Side-chain substitutions in a minibinder against a PASTA domain-containing protein

The target is a PASTA domain-containing protein from Streptosporangiaceae.

Target sequence: MGSALDRDNVHAFVCEVVEWVVDRIRHAERLPRRSRHVRLPDLTGLPVPEARLRAMEAGVTLTLVRTQPNPPPVPGMVIEQSPDPERRVRRDSAVTVWLRF

Starting binder sequence: MSEEDEEIVRRLANSGELERAFTYVRQVAEEELAEDGRLSRRALRVLGDLARQEGDLERARAIYERIQ

Predicted starting complex, target first:
């Protein structure tokens, strides 16, 4: 009964979960009269979880760049970001942050 | 998913900010998939709890069964 639980089963399940999450986000999205551009927050000095929250609130996403090949199991700290804070970018743009652990 | 990530998601969900809770979890889940090809046990537990909170008990059960 469980012999078909290998990689294909796990992959299909993950896809279903991701689709569900996307659907919940889209169902709850506000009407499109919000600005197409947003002002970047200053994320430097924040641990990753707080940087994620600030980015989400500002309407952008993060791309995380680790500065260590085998980081310890703790949140990294943002030491640099690009583009710079206060720049205007399109809503949902990716902001690159560099992490130190 | 860190303990701090979980606390943020739970706070958002408990205050009724479900869209923001799902948006936050989506970002963490996508990072885990990109790095590991899988979701962590903590991410799955949080997703199951969100499904339960929305009343989708079948989905919550399916998610909880996959925690490894």
């Amino acid at each position: 009964m469980g012999s078909a639980l290998d990689r294909d089963n796990v992959h299909a399940f993950v896809c279903e979960v991701v689709e569900w999450v996307v659907d919940r986000i889209r169902h709850a999205e506000r009407l499109p009269r919000r600005s197409r551009h947003v002002r970047l927050p200053d994320l430097t000095g924040l641990p990753v979880p707080e940087a994620r929250l600030r980015a989400m609130e500002a309407g952008v996403t993060l791309t995380l760049v680790r500065t260590q090949p085998n980081p310890p199991p703790v949140p990294g700290m943002v030491i640099e970001q690009s583009p710079d804070p206060e720049r205007r970018v399109r809503r949902d743009s990716a902001v690159t942050v560099w992490l130190r652990f | 998913m860190s303990e701090e990530d979980e606390e943020i998601v739970r706070r958002l969900a408990n205050s009724g900010e479900l869209e923001r809770a799902f948006t936050y979890v989506r970002q963490v889940a996508e990072e885990e998939l990109a790095e590991d090809g899988r979701l962590s046990r903590r991410a799955l537990r949080v997703l199951g709890d969100l499904a339960r909170q929305e009343g989708d008990l079948e989905r919550a059960r399916a998610i909880y069964e996959r925690i490894q």

All structures and changes in binding described here are computed predictions, not measurements.

1. The first design carries R20K/R66H, and predicted binding is improved. In binder helix 2, K20 keeps the arginine's contact with target M56 but drops its salt bridge to target E57. In helix 4, H66 lies against target F13 as the arginine did. These contacts do not explain the gain. The pair is carried forward in the working design.

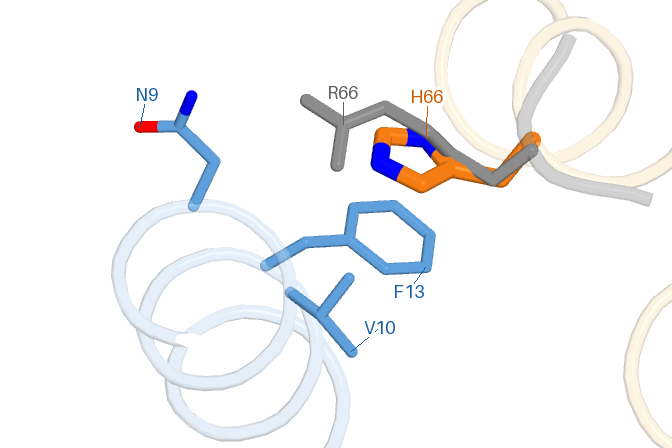
R66H near target N9, V10 and F13, with the old side chain gray, the new one orange and target residues blue, as in every close-up. These views use one predicted model apiece and draw its polar contacts as dashes; the description keeps to bonds found in a majority of the models.

2. With E19I/R26V, both in helix 2, predicted binding is greatly reduced. E19 touched target A28, and R26 lay across target V21, V22 and I25. The variant cannot be placed reliably, but valine may be too short to cover that hydrophobic patch as arginine's long chain does. The working design stands.

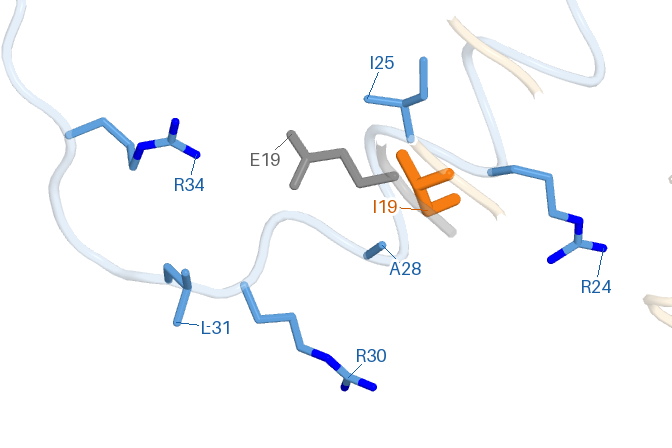
E19I with target R24, I25 and A28.

3. E4Q/D56E sharply reduces predicted binding and is dropped. E4 in helix 1 rested on target P49, while loop residue D56 only grazed target W20. The model finds no dependable binding mode, and the old contacts do not explain why such mild substitutions cost so much.

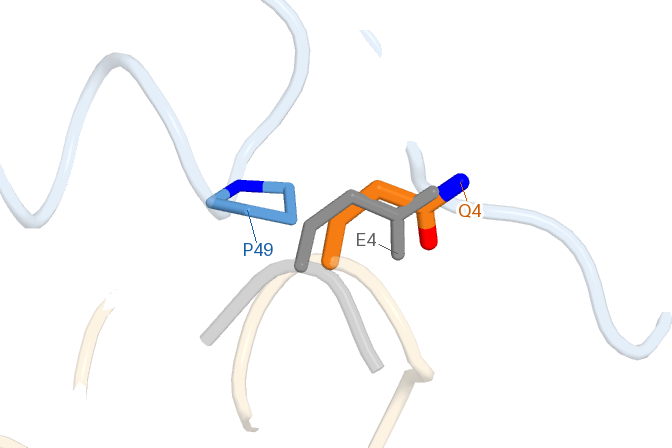
E4Q beside target P49.

4. For T23D/I63V, predicted binding is much reduced, so the working design is kept. T23 in helix 2 touched target M56, and I63 in helix 4 met target F13. The new arrangement is uncertain. A charge beside methionine or a shorter side chain beside phenylalanine could each weaken nonpolar packing.

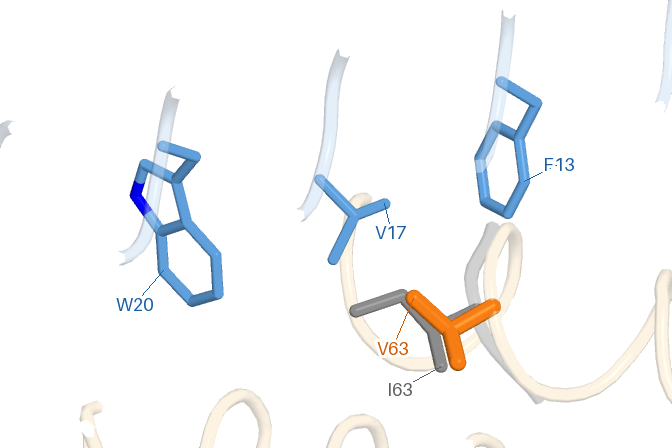
I63V with target F13, V17 and W20.

5. The L44G/I63L design shows greatly reduced predicted binding and is set aside. L44 in helix 3 and I63 in helix 4 both contacted target F13, and the variant has no trustworthy placement. Glycine removes a side chain and tends to destabilize helices, although leucine's different branching may also matter.

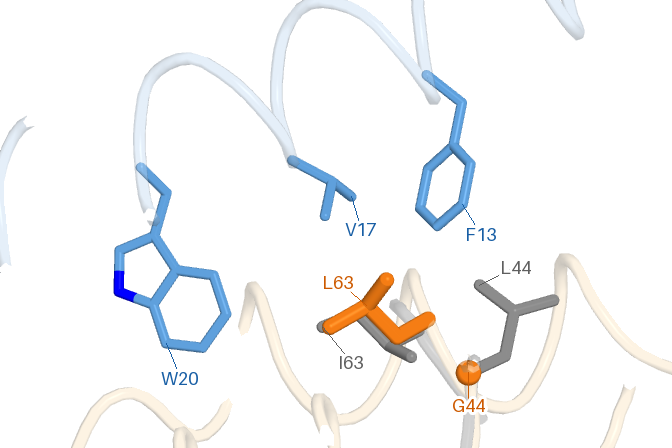
I63L/L44G laid onto the earlier design's pose, with target F13, V17 and W20.

6. L33H/E54I leaves predicted binding essentially unchanged. In helix 2, L33 touched target V14, whereas H33 hydrogen-bonds to target D8 and meets target H11. In helix 3, I54 trades the glutamate's salt bridge with target R24 for contact with target V21. The binder shifts: its E19 pairs with target R26, and its F22 leaves target W20 and R24. Gains and losses may cancel, and the working design stays.

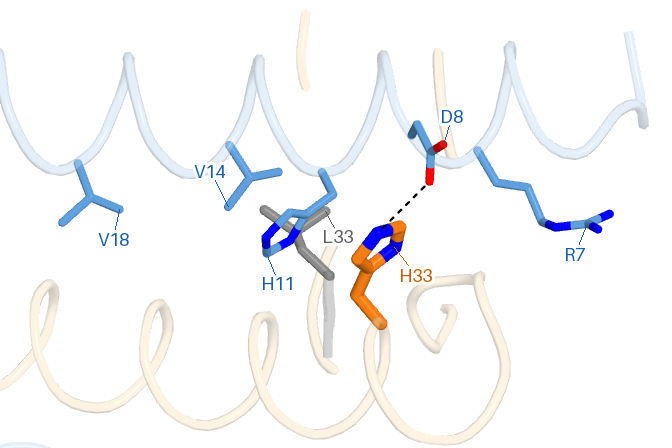
L33H with target D8, H11 and V14.

7. With Y24D/R59M, predicted binding is heavily reduced, and neither substitution is kept. Y24 in helix 2 hydrogen-bonded to the backbone of target P49 and lay against target R52 and L53. R59 in helix 4 rested on target W20. No reliable complex emerges. Aspartate probably cannot replace both tyrosine's ring and its far-reaching hydroxyl, while methionine lacks arginine's charge, which suits an aromatic neighbor.

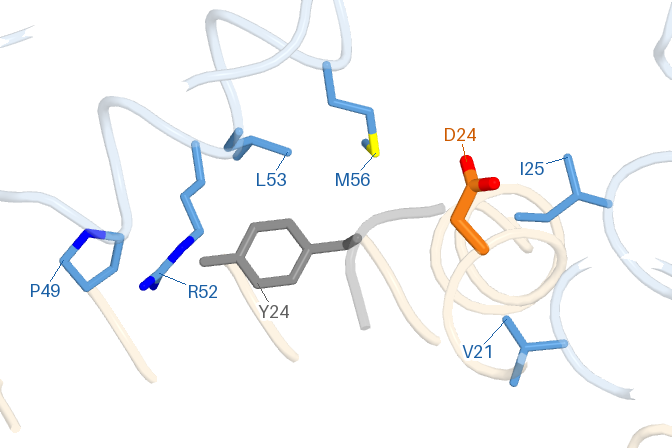
Y24D laid onto the earlier design's pose, with target P49, R52 and L53.

8. E31K/L47F greatly reduces predicted binding and is discarded. E31 in helix 2 formed a salt bridge with target R52 and touched target L64, while L47 in helix 3 met target W20. The variant's position is unresolved, but lysine could repel that arginine, and phenylalanine could crowd the tryptophan.

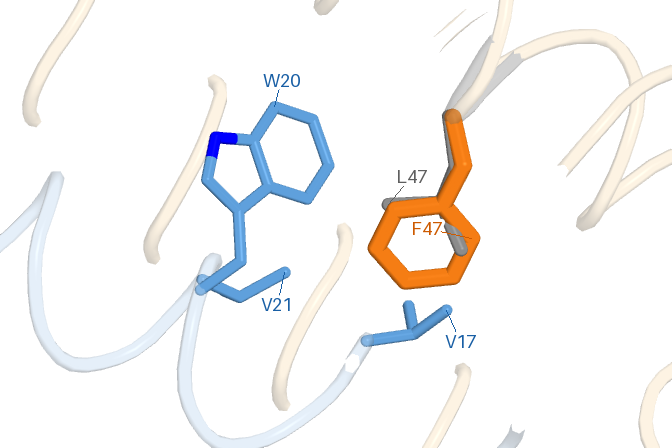
L47F laid onto the earlier design's pose, with target V17, W20 and V21.

9. For K20E/A62V, predicted binding is again much reduced, leaving the working design in place. K20 lay against target M56, and A62 in helix 4 only brushed target F13. The model gives no convincing arrangement. Glutamate may be repelled by nearby target E57, and valine is less suited to a helix than alanine.

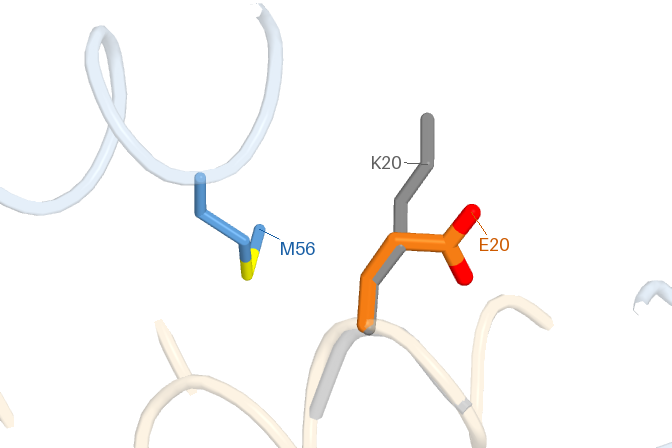
K20E laid onto the earlier design's pose, beside target M56.

10. E19D improves predicted binding. Where the helix 2 glutamate touched target A28, the shorter aspartate forms a salt bridge with target R24. Binder L39 and H66 also gain contact with target V14 and V10, respectively, while binder I63 leaves target F13. The gain belongs to this lone substitution, plausibly through a better-placed charge, and D19 joins the working design.

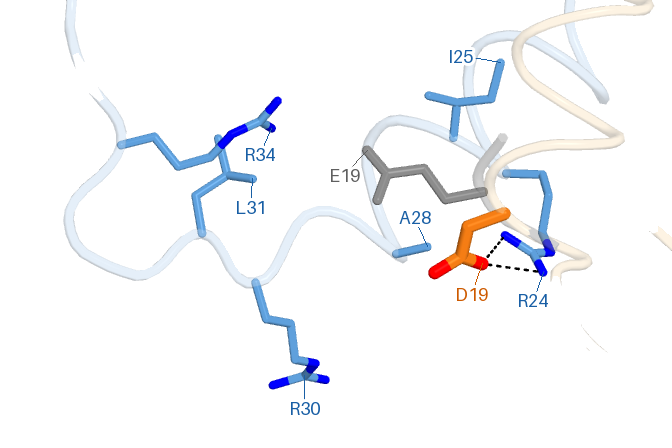
E19D with target R24, I25 and A28.

11. With D5E/R38E, predicted binding is improved. In helix 1, E5 retains the aspartate's contact with target P49 and salt bridge to target R52. Loop residue R38 barely reached target V14, and E38 has no lasting partner. The benefit may be indirect, since binder K20 now pairs with target E57 and binder I63 returns to target F13. Both substitutions are carried forward.

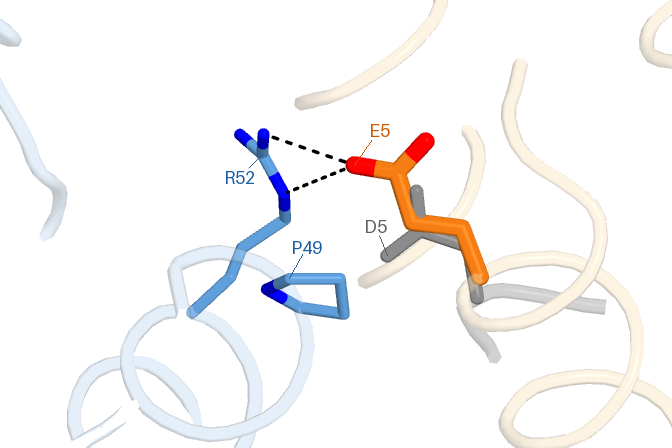
D5E with target P49 and R52.

12. The F22V/L33S design has greatly reduced predicted binding and is not adopted. In helix 2, F22 sat against target W20, R24 and I25, while L33 only skimmed target V14 and V18. The variant cannot be positioned with confidence. Losing the well-engaged ring seems the likelier cause, though the pair does not separate the effects.

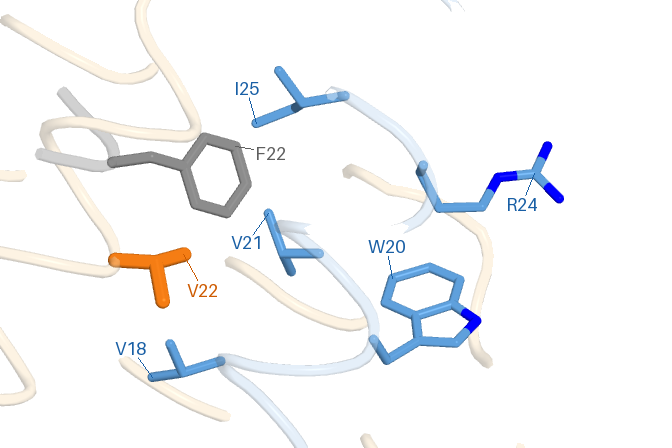
F22V with target W20, R24 and I25.

13. E4K/I8T, both in helix 1, reduces predicted binding. K4 still touches target P49, but T8 keeps only target L53 from the isoleucine's contacts with target P49, E50 and L53. Smaller and more polar, threonine probably covers this patch less well. Elsewhere, new contacts with target C15 and H11 come with the loss of those from binder K20 to target E57 and binder I63 to target F13. The working design stands.

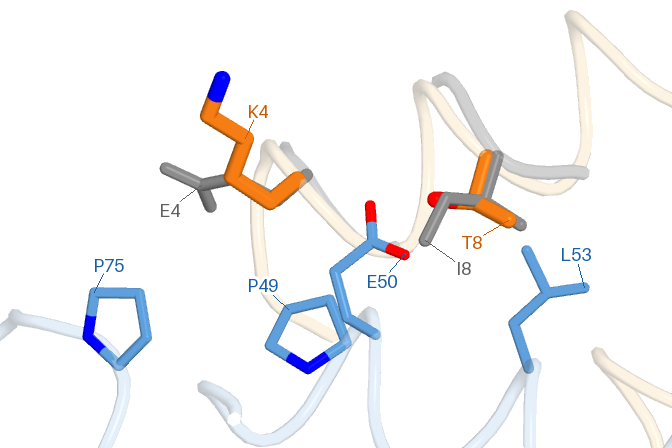
I8T/E4K with target P49, E50, L53 and P75.

14. For K20R/E54D, predicted binding is improved. The restored R20 keeps the contact with target M56 but lacks the lysine's salt bridge to target E57. In helix 3, D54 preserves the glutamate's pairing with target R24. Binder R59 gains a salt bridge with target E16, which may account for the benefit, while binder I63 leaves target F13. This becomes the working design.

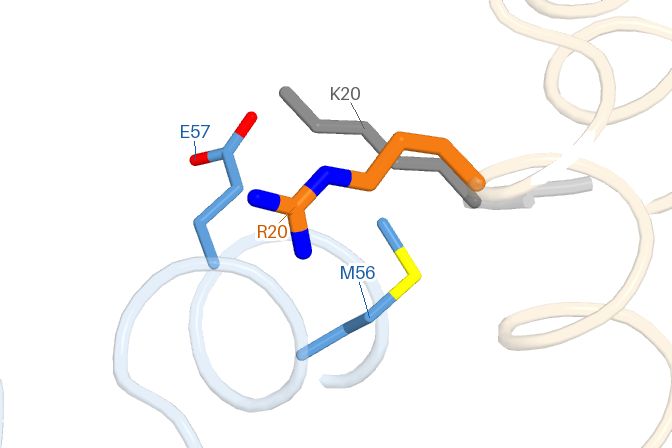
K20R with target M56 and E57.

15. With R26F/A51L, predicted binding is greatly reduced. F26 in helix 2 adds target V18 to the arginine's hydrophobic partners, and L51 in helix 3 touches target W20 as alanine did. Other nonpolar contacts appear, but binder Q27 leaves target T61, binder D54 loses packing against target R24, and binder R59 loses its salt bridge to target E16. The added bulk may disturb the fit, and the design is dropped.

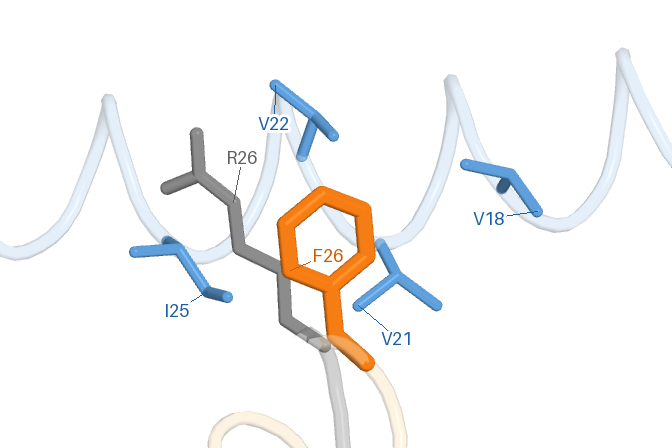
R26F with target V18, V21, V22 and I25.

16. I8F/F22P sharply reduces predicted binding and is not kept. I8 rested on target P49 and L53, and F22 on target W20, R24 and I25. No dependable binding mode is found. Proline removes the aromatic ring and probably distorts helix 2, while phenylalanine may be too large at position 8.

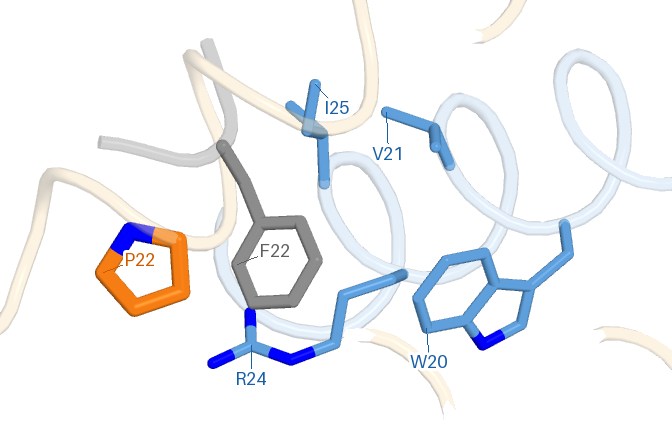
F22P laid onto the earlier design's pose, with target W20, V21, R24 and I25.

17. For the loop substitutions L39Y/D56L, predicted binding is much reduced. Y39 keeps the leucine's contact with target V14 and adds a hydrogen bond to target H11. L56 settles against target W20, which aspartate only grazed. However, the binder shifts, its D19 losing the salt bridge to target R24 and its F22 moving from target W20 and R24 toward V21. These losses may outweigh the local gains, and the working design stays.

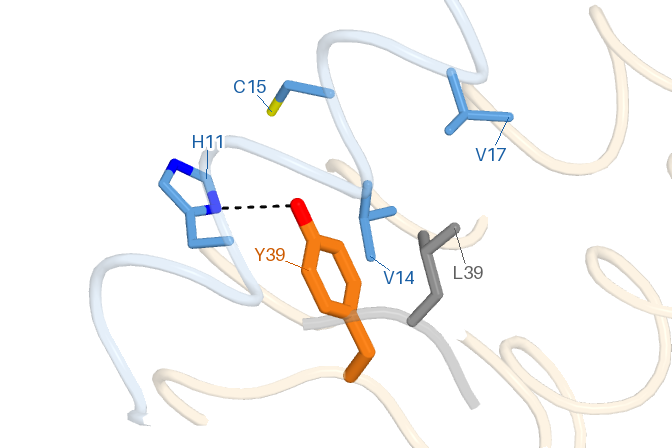
L39Y with target H11, V14, C15 and V17.

18. With F22A, predicted binding is greatly reduced. The ring in helix 2 met target W20, R24 and I25, whereas alanine scarcely reaches target V21. Binder Q27 and R59 also lose their respective links to target T61 and E16. This single substitution shows that F22 matters, probably by filling space between target side chains, so phenylalanine is retained.

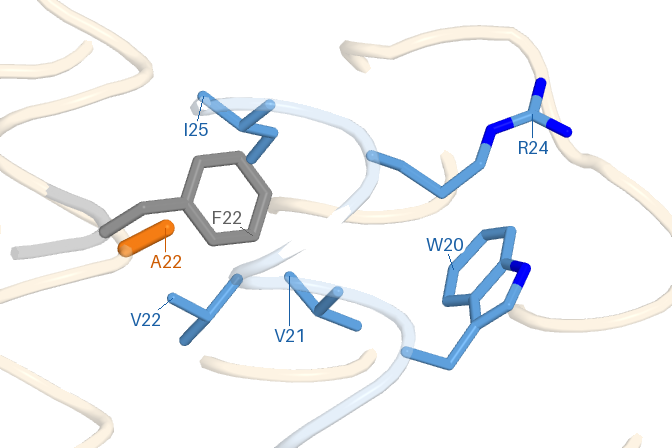
F22A with target W20, V21, R24 and I25.

The best design overall is design 14, which differs from the start by D5E/E19D/R38E/E54D/R66H. Its predicted binding is greatly improved over the start, and its interface is modelled with confidence.

Final binder sequence: MSEEEEEIVRRLANSGELDRAFTYVRQVAEEELAEDGELSRRALRVLGDLARQDGDLERARAIYEHIQ

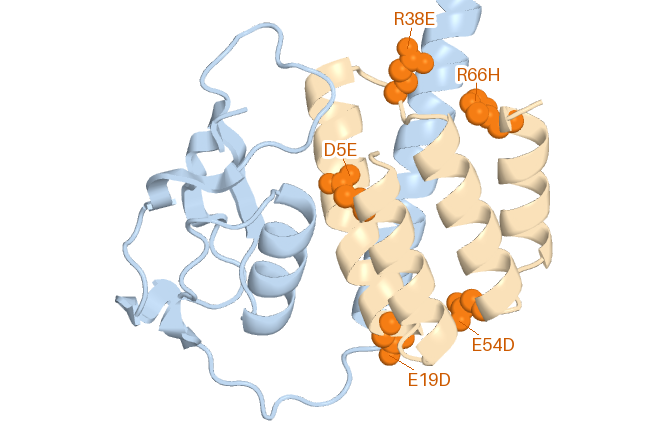
The final complex, with the target pale blue, the binder pale orange and side chains that differ from the start as orange spheres.

The predictions favor a binder whose helix 2 carries the interface. The clearest preferences are phenylalanine at binder position 22, against target W20, R24 and I25, and aspartate over glutamate at 19, paired with target R24. Evidence from paired substitutions is less direct, but supports keeping binder Y24 and I8 against target P49 and L53, the long R26 across target V21, V22 and I25, and nonpolar L44 and I63 near target F13 and V17.

Around this packing, the favored design offers acids at binder positions 5 and 31 for target R52 and at 54 for target R24, with binder R59 meeting target E16 and W20. Binder position 20 accepts lysine or arginine beside target M56, and its salt bridge appears dispensable. The predictions argue against shrinking F22 and, more tentatively, against reversing the charges at 20 or 31, putting glycine or proline in the helices, or adding bulk that gains local contacts at the expense of the existing fit.